Side-chain replacements in a nanobody modelled against a Microaerobacter geothermalis transposase protein

The surface covered by the nanobody combines helix and loop, with aromatic side chains lying among lysines and asparagines. It belongs to the transposase putative helix-turn-helix domain-containing protein of Microaerobacter geothermalis. All structures and outcomes described here come from computation rather than measurement.

Target sequence: MLVQKGFKYRLRPTKEQKQKLLQHGGNARFVYNYFLKQNIDYYNKTNKFKFYYELATSLPKLKQELPFLKESFSQSLQMVTRHLDKALKDSFKKEKGFPSFKKKHFLNDSFTCPQKYRLGNGFVFIPKIGEVKWIKHRPLEGKPKSITISQDGNNWYCFRRFKC

Starting nanobody sequence: QVQLQESGGGLVQPGGSLRLSCAASGDTSSINNRGWYRQSPGKQRELVATITKEGNPLHVYSVKGRFTISRENAKNAWYLQMNSLKPEDTGVYYCHASYSRTDGSWGQGTQVTVSS

Here is the predicted structure of the unmutated complex.
Amino acid sequence: MLVQKGFKYRLRPTKEQKQKLLQHGGNARFVYNYFLKQNIDYYNKTNKFKFYYELATSLPKLKQELPFLKESFSQSLQMVTRHLDKALKDSFKKEKGFPSFKKKHFLNDSFTCPQKYRLGNGFVFIPKIGEVKWIKHRPLEGKPKSITISQDGNNWYCFRRFKC
Amino acid sequence: QVQLQESGGGLVQPGGSLRLSCAASGDTSSINNRGWYRQSPGKQRELVATITKEGNPLHVYSVKGRFTISRENAKNAWYLQMNSLKPEDTGVYYCHASYSRTDGSWGQGTQVTVSS
């Protein structure tokens, strides 16, 4: 998936909001790794991958078994299954390679909100987290289709996505 | 980033065996997945096998049971043991190393020709 990286806004979360950001990022990493491992095992057994619809429909049962996942916005977890689906399909292209497991110590977790976010003056509203202040140096132009919240070291950023 | 060099290709009869090697130099601690791809004339490069940093191998159906990916972390190397070779296995074989944040690295390729 191509992401335009020139429109990156540093977030200024409260201490409580930062904890929720860490949890959302970690949950997205967990779900990605869980389904990637499941897919490796499934492919070795059956020569088939499980793609978006199969992964997304199994997500409610996973959340029931692992209640900590309920702390995340459910559509953000669904986006993880879309990202894995794309990564698996892209793995047959020469430049992308097979998808890698994500690691916590890289401090680069991210999650995507495809809807129910709001962009206001001086803040972004993120479902289940609230209105997070940001440093905005450029006017907002256009209406994005989604936002992606990502970690870079100890700081968190918001990216706007237009036509992926 | 790393530099990758393949070796072990050549001409072999159907039913024969070859062992490909990929040697990595540079920042090898940054490598996540290690893989082998191949490209037949006129076709796109395709995955053959990969092994995750955690040691989970995956082989595509067309080579399953005949090819085995393995690695030697101490030597910064990984291998593709190719048994029961068929003419359709002919192509240029590339090793590949993936990273967490950037595009992966590719070797320059080694030719494998399976022909009587």

Residues are numbered sequentially along each chain, not by an antibody convention. Each candidate is made from, and compared with, the parent sequence, meaning the best design up to that point. Replacements are always in the binder.

The first candidate is N32Y/H59N/S100A. Binder N32, in CDR1, rests against target S100, H59 in CDR2 grazes target Y43 and N44, and the binder's own S100, in CDR3, lies against target F106. The predicted interface is much worse than that of the parent sequence, which is retained. No reliable bound arrangement emerges, and this candidate alone cannot show which replacement is responsible.

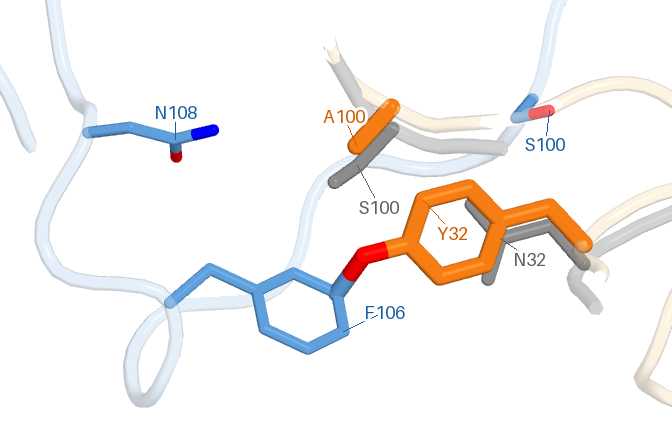
N32Y and S100A near target S100, F106 and N108, with old side chains in gray, new ones in orange and target residues in blue. Only one of the repeated predictions is pictured each time, with dashes for its possible hydrogen bonds; the text goes by what most predictions agree on, which may be fewer bonds.

L58A shortens a CDR2 leucine that contacts target I40, Y43, F49 and F98. This binder is expected to bind far less avidly than the parent sequence and is dropped. Its position on the target becomes uncertain. A methyl group probably cannot fill the hydrophobic space that leucine occupies among these residues.

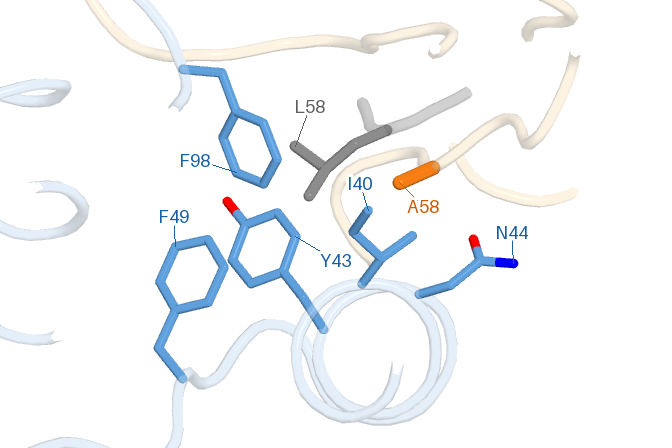
L58A with target I40, Y43, N44, F49 and F98.

N32Y on its own puts an aromatic ring in place of the asparagine beside target S100. The modelled association is disfavored relative to the parent sequence, which stays. With no dependable pose to inspect, crowding of the target loop by the ring is only a possibility. The loss is smaller than in the first candidate, suggesting that H59N, S100A or both add to the cost there.

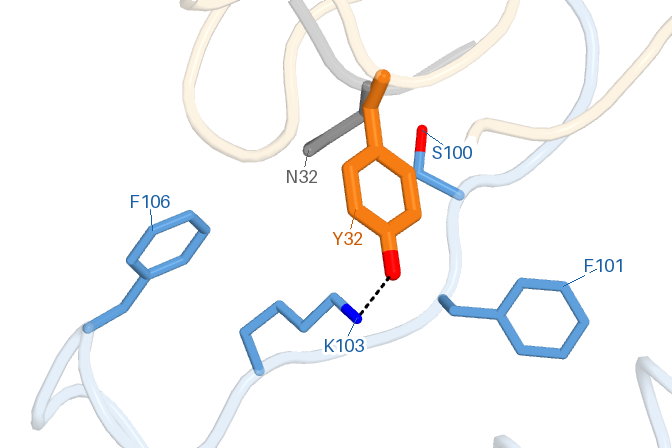
N32Y with target S100, F101, K103 and F106.

N56Y replaces a CDR2 asparagine that lies against target K37. After this change the binder is predicted to bind much more tightly, and the candidate becomes the parent sequence. The tyrosine keeps the contact with K37 and also reaches target F101. Its broad ring probably spans the gap between helix and loop, meeting both the hydrocarbon stem of the lysine and the phenylalanine.

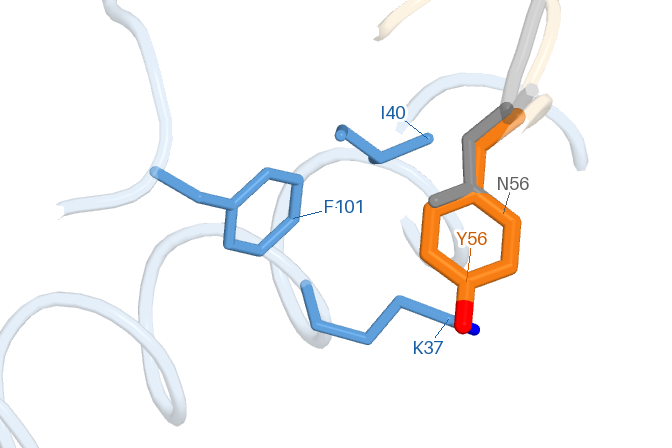
N56Y with target K37, I40 and F101.

N32L/N33I/E54I exchanges three polar side chains for aliphatic ones. Binder N32 touches target S100, its CDR1 neighbor N33 hydrogen-bonds to the backbone of target F98 and P99, and E54 in CDR2 contacts target F101 while forming a salt bridge with K103. The combination renders the binder far less potent in predicted binding and is discarded. The model gives no trustworthy placement. Isoleucine side chains can supply neither the hydrogen bonds nor the salt bridge, a plausible cause, although the separate effects are unresolved.

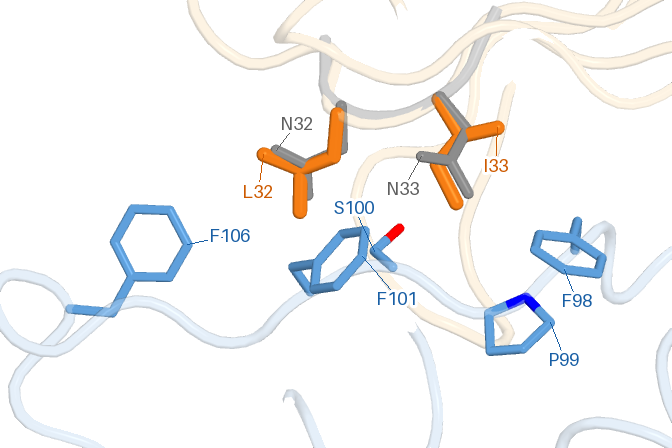
N33I and N32L, laid onto the pose of the parent sequence, with target F98, P99, S100, F101 and F106.

N32H/N33T/Y56D alters the same CDR1 pair, which meets target F98, P99 and S100, along with the tyrosine resting on target K37 and F101. The computed interface is much poorer than that of the parent sequence, and none of the three is kept. The binding geometry is unresolved. Threonine may be too short to reproduce the hydrogen bonds of asparagine, and aspartate, despite the nearby target lysine, offers no ring for packing.

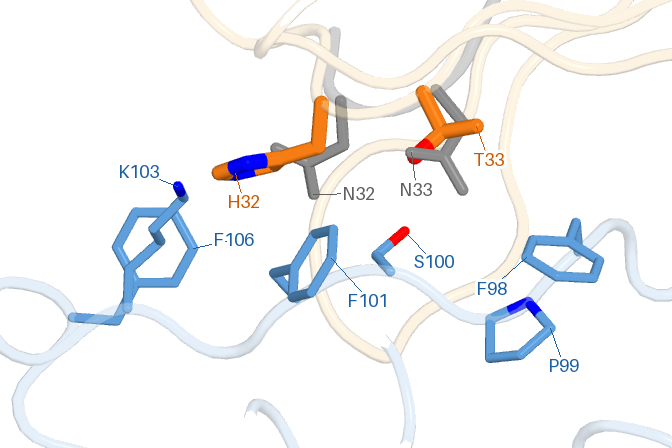
N33T and N32H with target F98, P99, S100, F101, K103 and F106.

N33M/E54F/R101V changes the asparagine bonded to the backbone of target F98 and P99, the glutamate that meets target F101 and K103, and a CDR3 arginine in marginal contact with target F106 and N108. The resulting binder is predicted to bind far less avidly, so the parent sequence stands. No convincing complex is obtained. Every candidate that replaces binder N33 fares badly, which suggests that its amide matters, but each also carries other replacements.

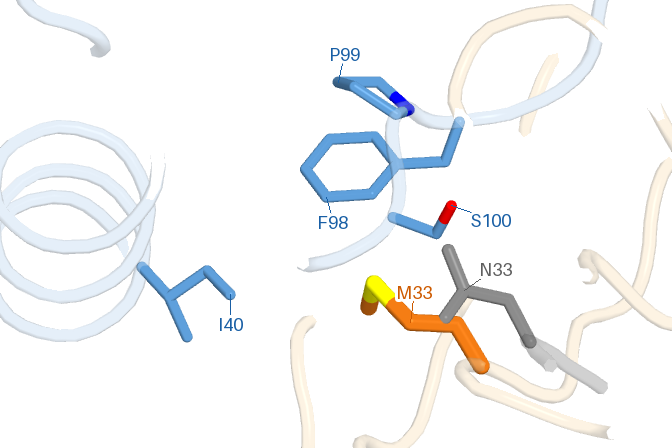
N33M with target I40, F98, P99 and S100.

Y56F removes only the hydroxyl from the binder tyrosine that contacts target K37 and F101. The predicted association is less favorable than for the parent sequence, and tyrosine is retained. Phenylalanine still touches both residues, and target I40 as well, so the contacts do not explain the loss. The hydroxyl may suit a partly exposed site beside a lysine.

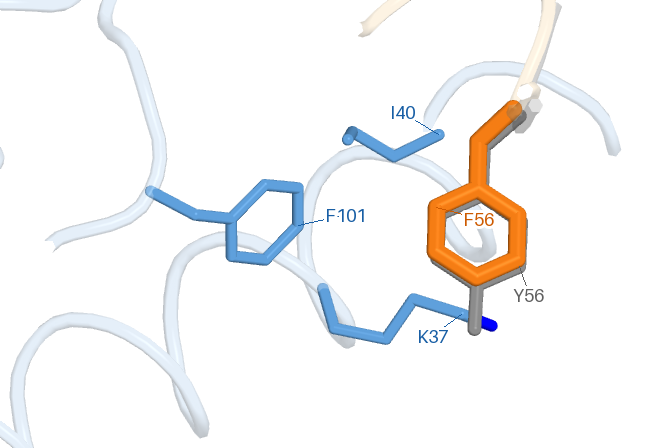
Y56F with target K37, I40 and F101.

T28V/N32D/S100R involves a CDR1 threonine with no persistent target contact, the asparagine beside target S100 and the CDR3 serine against target F106. With these replacements the binder is expected to bind more tightly, and all three pass into the parent sequence. Binder V28 makes no lasting contact, while D32 and R100 keep the partners of the residues they replace. Aspartate preserves the size of asparagine and may complement this lysine-rich region, and arginine could offer F106 more surface. The gain cannot be assigned to any one of them.

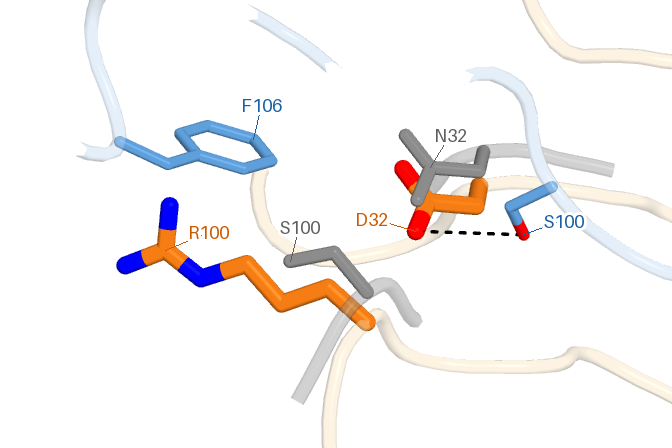
N32D and S100R with target S100 and F106.

L58P places proline at the CDR2 position where leucine contacts target Y43, F49 and F98. It renders the modelled binder much less potent at binding the target and is not adopted. A well-defined pose is lost, as with alanine. Both residues lack the reach of leucine into the aromatic cluster, and proline may also distort the binder backbone.

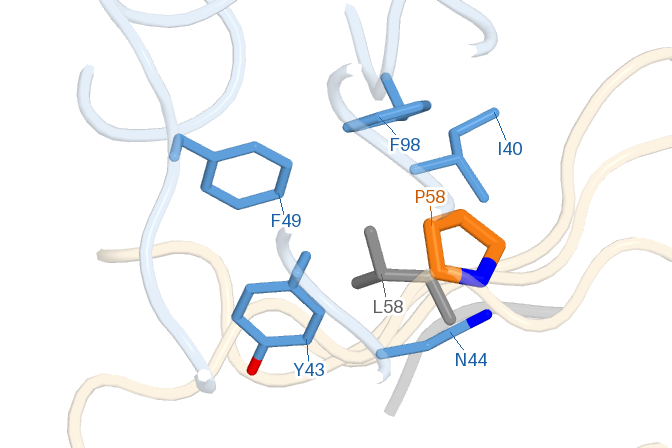
L58P with target I40, Y43, N44, F49 and F98.

T50E replaces a CDR2 threonine that sits against target F98. The predicted interface is far worse than that of the parent sequence, which is unchanged. The binder has no reliable placement. A longer, charged side chain would probably be crowded against the phenylalanine and lose contact with water without gaining a compensating partner.

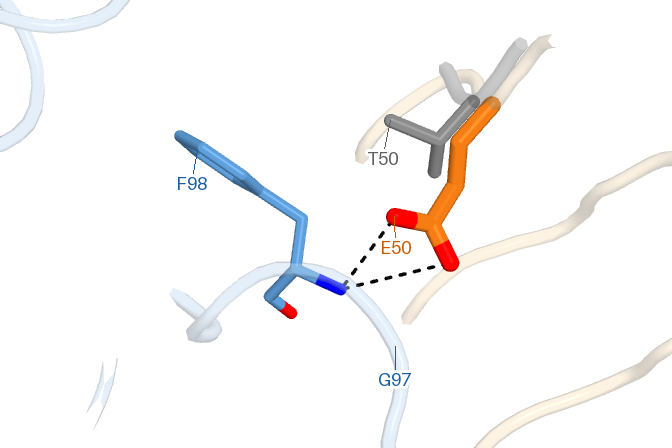
T50E with target G97 and F98.

S98K lengthens a CDR3 residue that only brushes target S100 in the current parent sequence. The binder should, by prediction, bind more avidly, and this candidate becomes the new parent. The lysine hydrogen-bonds to the backbone of target K96 and lies along G97, F98 and P99. In the binder framework, Y37 gains a contact with target E95 and a hydrogen bond to the G97 backbone, and R45 forms a salt bridge with E95. The long side chain seems to engage more of the loop and may help seat it against the framework.

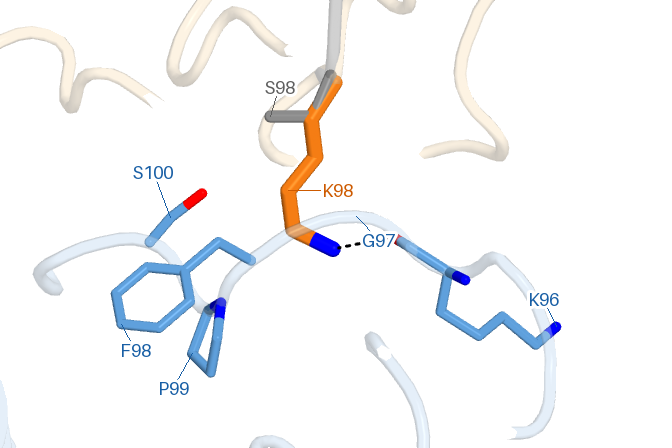
S98K with target K96, G97, F98, P99 and S100.

Y56T puts a small hydroxyl-bearing residue in place of the ring, which now contacts target K37, I40 and F101. The computed association is disfavored relative to the parent sequence, so tyrosine remains. Threonine only grazes target I40 and N44. Binder T52 also loses its contacts with target F98 and F101, although the backbone of binder R45 gains a hydrogen bond to target E95. Taken with Y56F, this suggests that the site prefers ring and hydroxyl together.

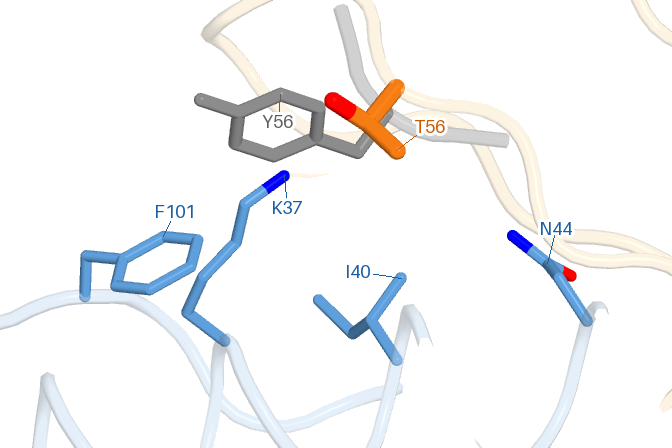
Y56T with target K37, I40, N44 and F101.

P57A changes a CDR2 proline whose backbone hydrogen-bonds to target N44. After this replacement the binder is predicted to bind about as before, and the parent sequence is kept. Alanine makes the same bond, presumably because it depends on the main chain rather than the proline ring.

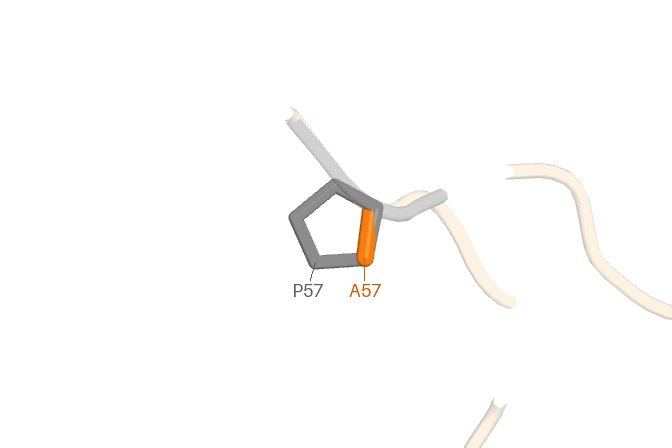
P57A, with no target residue close enough to be drawn.

G104S adds a side chain to a CDR3 glycine that has no consistent contact with the target. It leaves the binder neither clearly more nor less potent in predicted binding and is not carried forward. The serine also makes no steady contact. Binder K98 trades its hydrogen bond to the target K96 backbone for bonds to the F98 backbone and S100, and no longer packs against F98, while binder R100 loses contact with target F106. These shifts appear roughly to cancel.

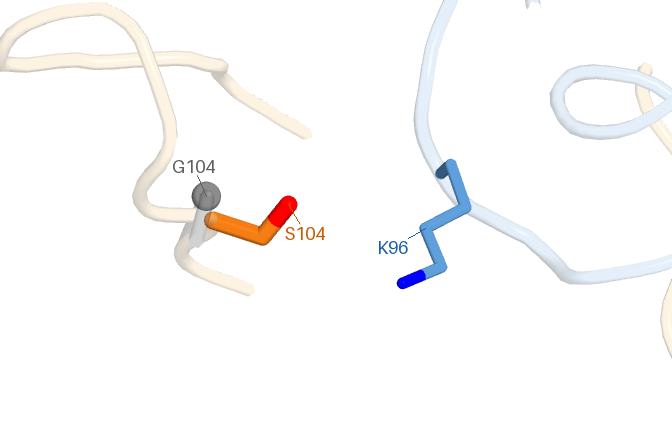
G104S with target K96.

The best design overall carries T28V/N32D/N56Y/S98K/S100R. Its interface is modelled with confidence, and it is predicted to bind far better than the starting nanobody.

Final nanobody sequence: QVQLQESGGGLVQPGGSLRLSCAASGDVSSIDNRGWYRQSPGKQRELVATITKEGYPLHVYSVKGRFTISRENAKNAWYLQMNSLKPEDTGVYYCHAKYRRTDGSWGQGTQVTVSS

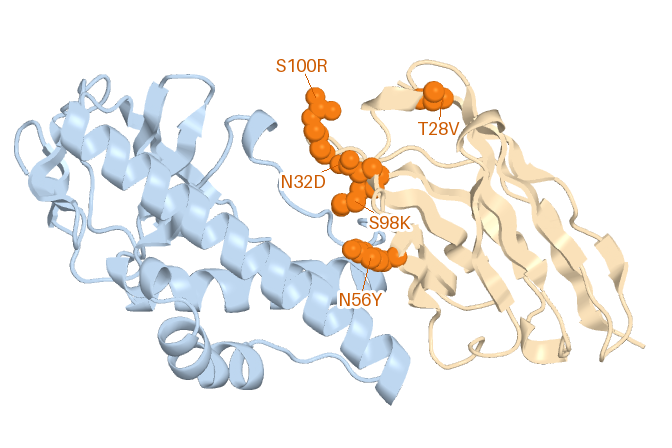
The whole final complex, with the target in pale blue, the binder in pale orange and the side chains that differ from the start as orange spheres.

The predictions favor a binder that covers the target's aromatic residues with CDR2. Leucine at binder position 58 fits against target Y43, F49 and F98, tyrosine at 56 spans K37, I40 and F101, and the small, uncharged threonine at 50 suits F98. Along the target loop they favor polar partners, notably lysine at binder position 98 reaching the backbone, supported by framework Y37 and R45 near target E95. Binder N33, bonded to the loop backbone, and E54, paired with target K103, appear worth keeping, and D32 with R100 is favored alongside V28, although all of this rests on combined replacements.

Binder positions 57 and 104 tolerate alanine and serine, respectively, without predicted benefit. The predictions argue against alanine or proline at 58, glutamate at 50, tyrosine at 32, loss of either the ring or the hydroxyl at 56, and joint replacement of N33 and E54 with hydrophobic residues.